Biochemist: The target is the transcriptional regulator GntR from Enterobacteriaceae.

Target sequence: MIAAMAAEMFSLIPSEVGDALLIRAQALAVAEDKSCELECHAMLISYVNNRYLEKVYQQFLDGYVSYVILHLKKDNQESAQLFAELADVIRQGRRDEIGQVMQRYFLSLAEIMRQHMKDWESAEA

Starting binder: MSEKLAGLKLLIAMFFGNTEESSVQAKVDELEEQLKKIERRGGKDPHLYNAVKSQHNVYAELLEELKKQ

This is the structural model for those sequences.
Amino acid sequence: MIAAMAAEMFSLIPSEVGDALLIRAQALAVAEDKSCELECHAMLISYVNNRYLEKVYQQFLDGYVSYVILHLKKDNQESAQLFAELADVIRQGRRDEIGQVMQRYFLSLAEIMRQHMKDWESAEA
Amino acid sequence: MSEKLAGLKLLIAMFFGNTEESSVQAKVDELEEQLKKIERRGGKDPHLYNAVKSQHNVYAELLEELKKQ
Repeated sequence: MIAAMAAEMFSLIPSEVGDALLIRAQALAVAEDKSCELECHAMLISYVNNRYLEKVYQQFLDGYVSYVILHLKKDNQESAQLFAELADVIRQGRRDEIGQVMQRYFLSLAEIMRQHMKDWESAEA
Repeated sequence: MSEKLAGLKLLIAMFFGNTEESSVQAKVDELEEQLKKIERRGGKDPHLYNAVKSQHNVYAELLEELKKQ
């Protein structure tokens, strides 16, 4: 279900977007510039083939995803590897694999946020 | 299943891994409690509220669509 639905969501994404994503993934790994990670999301959002889902993803990027990327400790190398994998999938036209790569990426963010909230709730006021 | 519901399920499943209604309701309740706690503690991290609120908004919208089934 996720594989087919994500393939439809990104059904118009051209293979050259994979090349552009790879450049940004490499810059994230080398320069540790977190703006490169936000740019990867902005690029993916621009190719969401559903105006409602595009809006929801953008809202999520503006709040939760940006918070994890910009304000929490996270391994930029792991994110870079996942975006490089996504880039390869898109370059090769393997749209049915987009969903699982994106899911692995977002589950890694969710674990970071879960640990942060646990630590935050434990902190003394 | 409406296209809106299917799309919200896709996004939540990709983002968080679970779209079952009982799990979505529990998550909405959890996020609401987190928002209350953040407000009570005076917002030491001013961006945290917005992060949790954006999660809540997406989950609450999914819950609303699930209840229409």

Structural biologist: All structures and binding outcomes here are computer predictions, not measurements.

Biochemist: The first mutant is L10V/F16L, in the binder's first helix. What do the original residues touch?

Structural biologist: Leu10 rests on the target's Ile2, Met5, Ala6 and Met9, and Phe16 on its Phe60, Tyr64 and Ala110. Predicted affinity increases greatly, making this the current lead. Val10 gives up Ile2 and Leu16 has no lasting partner, but binder Met1 and Glu3 now reach the target. Perhaps the smaller side chains let the helix settle better.

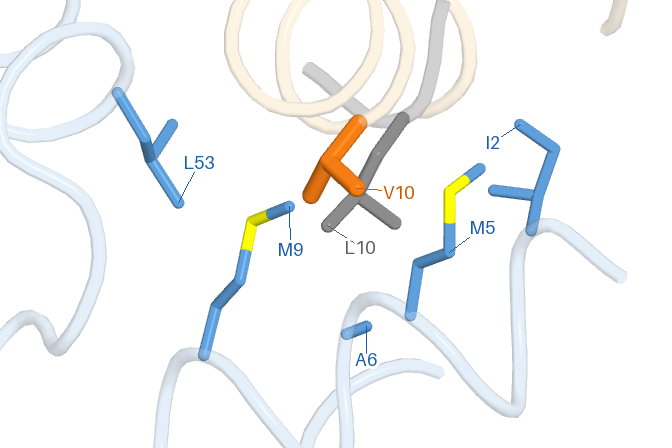
L10V beside target Ile2, Met5, Ala6 and Met9, with the old side chain gray, the new one orange and target residues blue. Throughout, dashed lines are the polar contacts of just the one model drawn; the description keeps to bonds found in a majority of the models.

Biochemist: What about R41G/K44R, in the loop after helix 2?

Structural biologist: Arg41 lies against target Trp120 and Glu124 and hydrogen-bonds to the Trp120 backbone; Lys44 has no regular partner. The mutant is predicted to bind much more weakly. Arg44 forms a salt bridge with Glu124, but Gly41 loses hold of the target, and glycine may also loosen the loop.

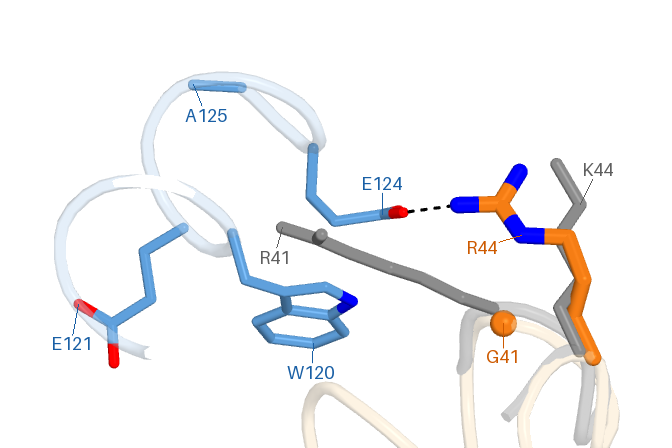
R41G/K44R near target Trp120, Glu121 and Glu124.

Biochemist: And A6V/R41Q?

Structural biologist: Ala6, in helix 1, only grazes target Met5 and Met9, while Arg41 holds Trp120 and Glu124. The pair is predicted to impair binding severely. Val6 stays peripheral, and Gln41 touches Trp120 but lacks the hydrogen bond and the Glu124 contact. Either substitution could be responsible.

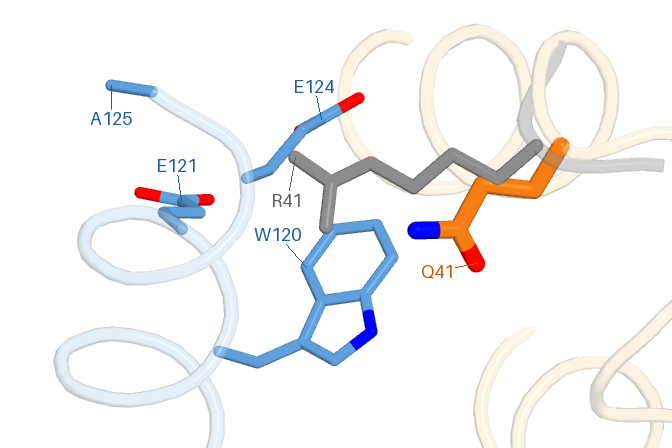
R41Q near target Trp120 and Glu124.

Biochemist: How does E3Y/Y59V fare?

Structural biologist: Glu3 touches target Tyr52 and hydrogen-bonds through its backbone to Asn50; Tyr59, in helix 3, meets target Phe60. Predicted affinity decreases sharply. Tyr3 still bonds to Asn50 but leaves Tyr52, while Val59 and binder Leu11 both lose Phe60. Poorer coverage of that ring may contribute.

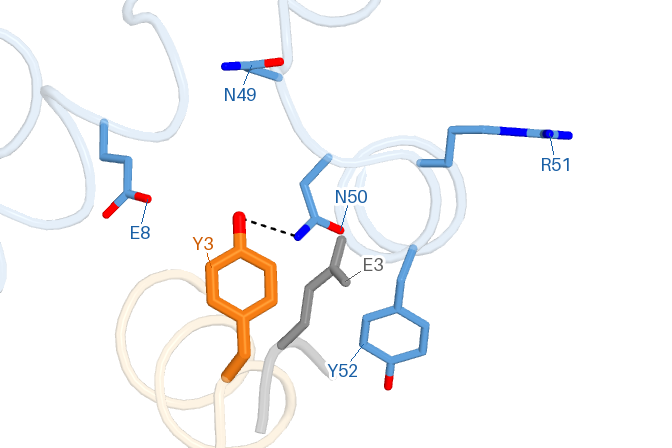
E3Y beside target Asn50 and Tyr52.

Biochemist: What happens with M14F/F15D, in helix 1?

Structural biologist: Met14 sits against target Met102, Gln103 and Phe106, and Phe15 against Phe60, Tyr64 and Phe106. This is predicted to improve binding and becomes the current lead. Phe14 keeps the methionine's partners and adds target Ala6, Phe10 and Gly99, whereas Asp15 retains only Phe60. The ring plausibly fills a largely nonpolar pocket better, though neither substitution appears alone.

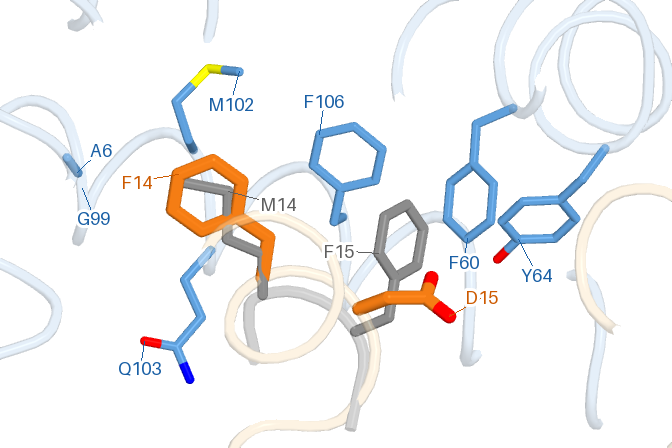
M14F/F15D among target Ala6, Phe60, Tyr64, Met102, Gln103 and Phe106.

Biochemist: What does K37I/Q55F do?

Structural biologist: Lys37, in helix 2, leans on target Trp120 and forms a salt bridge with Glu121. Gln55, in helix 3, touches target Phe60 and Tyr64. The combination is expected to hurt. Ile37 keeps Trp120 but cannot pair with the glutamate, and Phe55 gains no partners. Binder Ala51 loses Tyr64, possibly through crowding by the new ring.

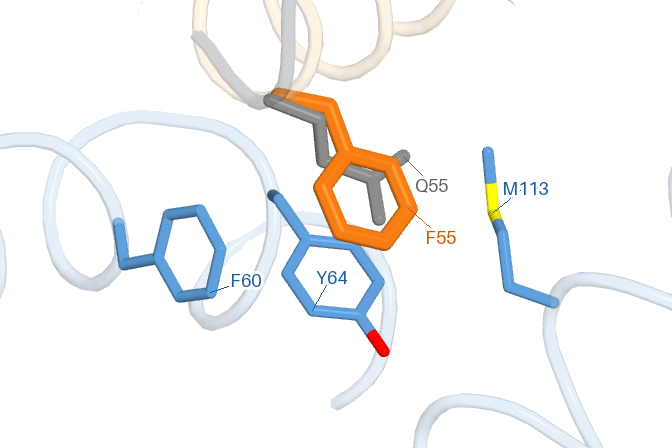
Q55F beside target Phe60 and Tyr64.

Biochemist: And Q55F/E61W?

Structural biologist: Gln55 has those same aromatic neighbors, and Glu61, farther along helix 3, forms a salt bridge with target Lys55. The pair is predicted to be strongly deleterious. Phe55 keeps its partners, Trp61 trades the bridge for packing against target Tyr52, Lys55 and Val56, and the binder shifts. The added bulk may dislodge the start of helix 1, which loses contacts.

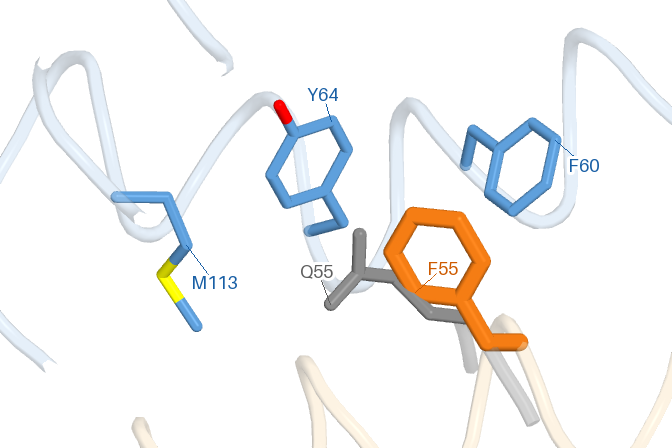
Q55F with target Phe60, Tyr64 and Met113.

Biochemist: What about L11E/I38Y?

Structural biologist: Leu11, in helix 1, contacts target Val56, Phe60 and Phe106; Ile38, in helix 2, contacts Trp120. This is predicted to be neutral, so the current lead stays. Tyr38 remains on Trp120, and Glu11 lies along target Leu53, Val56, Tyr57 and Phe60. A charge in such nonpolar surroundings is usually costly, and the contacts don't clearly explain the tolerance.

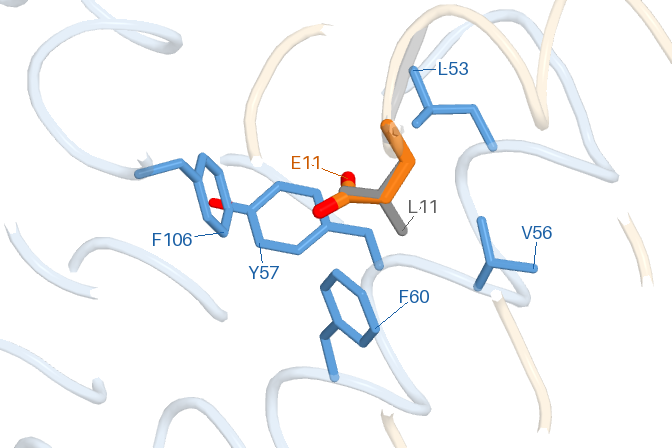
L11E among target Leu53, Val56, Tyr57, Phe60 and Phe106.

Biochemist: How about G7T/F14E?

Structural biologist: Gly7, in helix 1, brushes target Met9, Asn50 and Leu53, while Phe14 fills the pocket by Met102 and Phe106. Predicted affinity decreases steeply. The binder repositions, with Thr7 against target Met5, Tyr52 and Leu53, and Glu14 hydrogen-bonding to Gln103 and the backbone of the target's Met1 and Ala4. The carboxylate probably suits the pocket poorly, and threonine may add crowding.

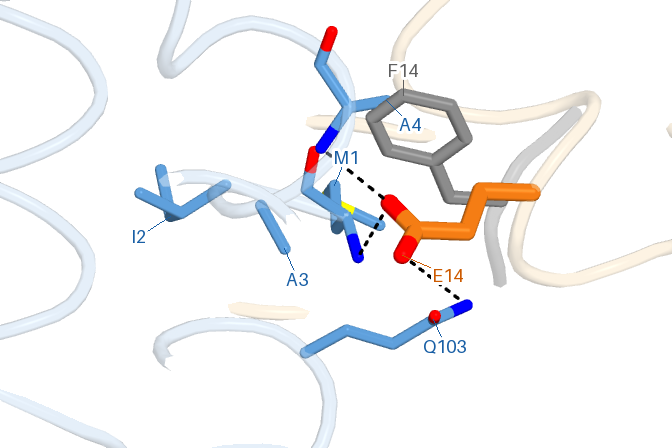
F14E near target Met1, Ala4 and Gln103, with the old binder superimposed on the new pose.

Biochemist: And L11M/F14W?

Structural biologist: Leu11 covers target Val56, Phe60 and Phe106, next to Phe14 in its pocket. Predicted affinity is essentially unchanged, and neither substitution is kept. Met11 and Trp14 both extend to target Leu53 and Tyr57, and Trp14 hydrogen-bonds to the Gly99 backbone. The pocket apparently accepts a larger ring without rewarding it.

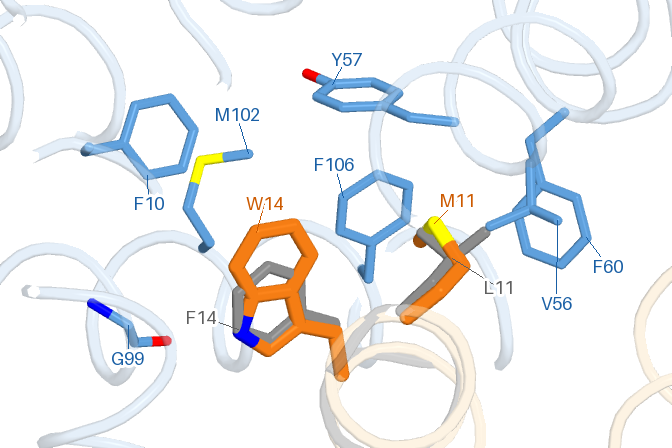
L11M/F14W among target Phe10, Val56, Tyr57, Phe60, Gly99 and Phe106.

Biochemist: What is the effect of R41A/L48F?

Structural biologist: Arg41 now hydrogen-bonds to the backbone of target Trp120 and Glu121 and touches Glu124. Leu48, in helix 3, meets target Tyr67, Met117 and Trp120. The mutant is predicted to bind about as tightly as the current lead, which stands. Ala41 keeps only the Trp120 packing, while Phe48 adds target Met113 and His116. Either that gain offsets the lost bonds, or arginine matters less than the earlier mutants suggest.

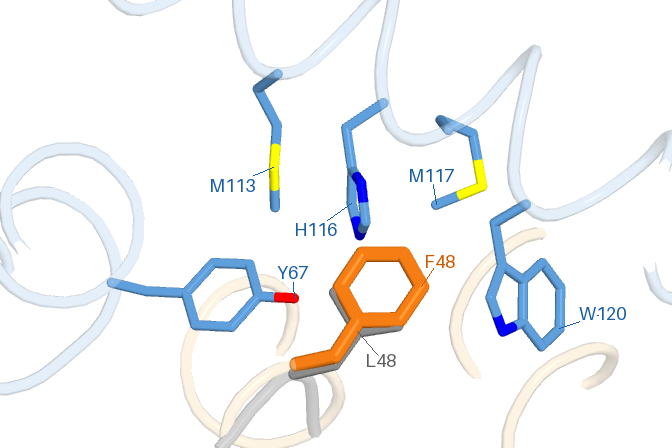
L48F among target Tyr67, Met113, His116, Met117 and Trp120.

Biochemist: What about G7A/V10F?

Structural biologist: Gly7 makes only glancing contact, and Val10 sits on target Met5, Met9 and Leu53. The pair is predicted to impair binding. Ala7 meets target Tyr52 and Leu53, and the new phenylalanine adds the target's Ile2, Ala6 and Phe10. However, binder Met1, Leu8 and Leu11 each lose a contact, suggesting that extra volume nudges the helix out of place.

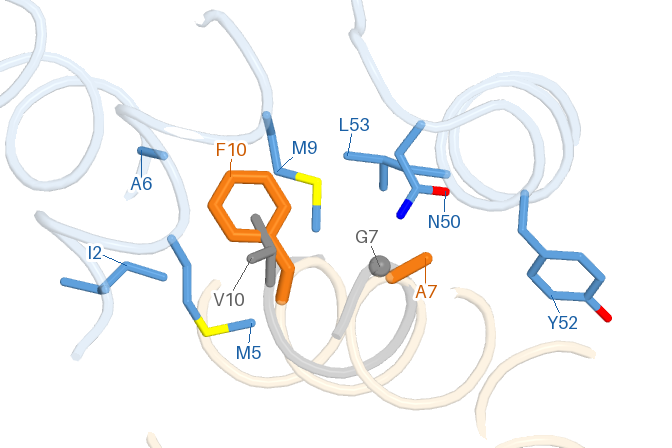
G7A/V10F beside target Ile2, Met5, Ala6, Met9, Tyr52 and Leu53.

Biochemist: And G7R/Y59T?

Structural biologist: Gly7 skims the surface near target Asn50 and Leu53, and Tyr59 now just grazes Phe60. This is expected to hurt badly. Arg7 lies against Asn50 and Leu53, binder Glu3 loses Asn50 and Tyr52, and Thr59 has no stable partner. Position 7 may lack room for a side chain, although the tyrosine could also support the binder's own fold.

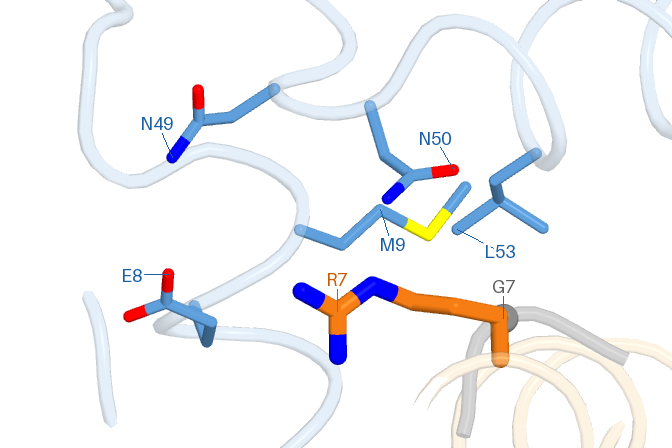
G7R beside target Met9, Asn50 and Leu53.

Biochemist: How does L11M/A13Y compare?

Structural biologist: Leu11 lies on target Val56, Phe60 and Phe106; Ala13, in the same helix, touches Ile2. The result is predicted to be neutral, leaving the current lead in place. Met11 again adds target Leu53 and Tyr57, while Tyr13 adds Gln103, with a backbone hydrogen bond. Both positions seem permissive.

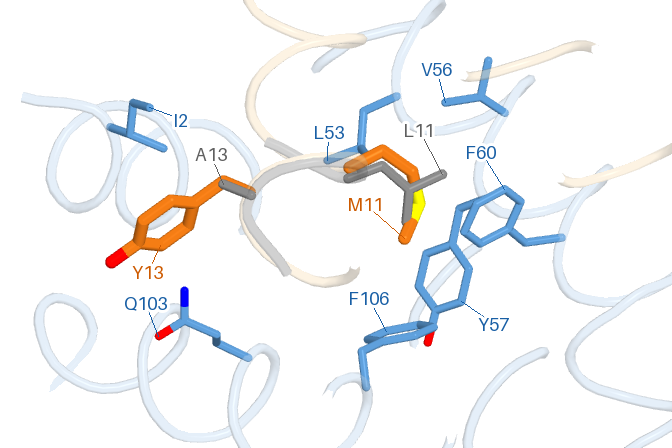
L11M/A13Y with target Ile2, Leu53, Val56, Tyr57, Phe60 and Gln103.

Biochemist: What does K4I/A51K do?

Structural biologist: Lys4, in helix 1, leans on target Tyr52, and Ala51, in helix 3, nestles against Tyr64 and Tyr67. The mutant is predicted to bind far more weakly. Ile4 keeps Tyr52. Lys51 leaves Tyr64, touching target Gly63 and Tyr67 and hydrogen-bonding to Ser66 and the Asp62 backbone. A long, charged side chain may fit this snug site poorly, though Ile4 could share the cost.

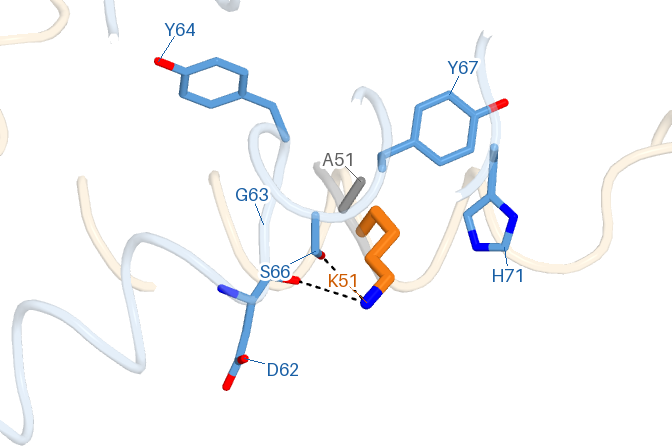
A51K among target Asp62, Gly63, Tyr64, Ser66 and Tyr67.

Biochemist: And R41K/Q55F?

Structural biologist: Arg41 bonds to the backbone of target Trp120 and Glu121, and Gln55 meets Phe60 and Tyr64. Predicted affinity decreases. Lys41 preserves everything except the Glu121 bond, and Phe55 keeps its partners, but binder Ala51 again loses Tyr64. Every mutant containing Q55F is predicted to be deleterious, which makes that ring the likelier cause.

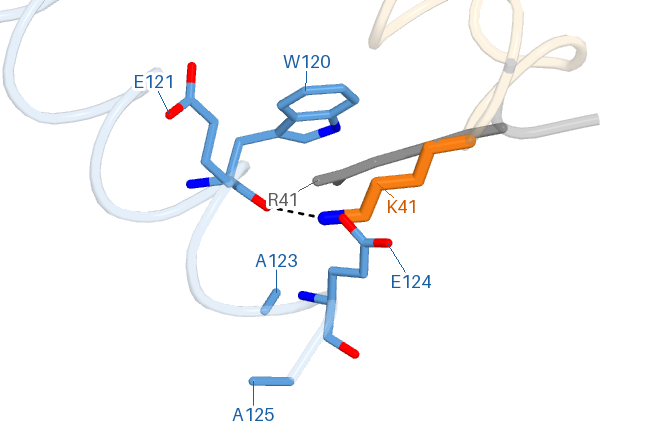
R41K near target Trp120, Glu121 and Glu124.

Biochemist: Which design is best overall?

Structural biologist: L10V/M14F/F15D/F16L, which is predicted to bind much more tightly than the starting binder, with a confidently modelled interface.

Final binder: MSEKLAGLKVLIAFDLGNTEESSVQAKVDELEEQLKKIERRGGKDPHLYNAVKSQHNVYAELLEELKKQ

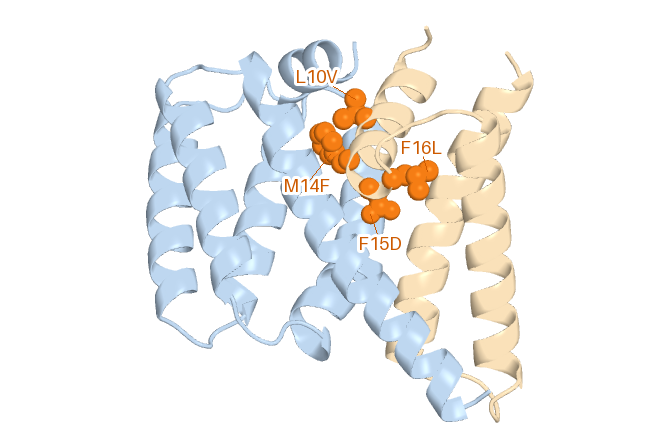
The final complex, with the target pale blue, the binder pale orange and side chains that differ from the start as orange spheres.

Biochemist: So what does this target want from a binder?

Structural biologist: The predictions favor a close-fitting helix 1: glycine at 7, a compact hydrophobic residue at 10 against target Met5 and Met9, and an aromatic at 14 in the pocket by Met102 and Phe106. Positions 11 and 13 tolerate variety, and 15 and 16 need not be aromatic.

In helix 3, they favor a small residue at 51 against the target's Tyr64 and Tyr67, glutamine at 55, tyrosine at 59, and glutamate at 61 facing target Lys55. Around target Trp120, they favor leucine or phenylalanine at 48, with lysine at 37 and arginine at 41 reaching the nearby glutamates, although the arginine is not always required.

They disfavor bulk at 7, 10 and 55, charge at 14 and 51, and exchanging salt bridges for hydrophobic contact. Because all substitutions come in pairs, each preference is an inference, but extra contacts alone repeatedly fail to raise predicted affinity.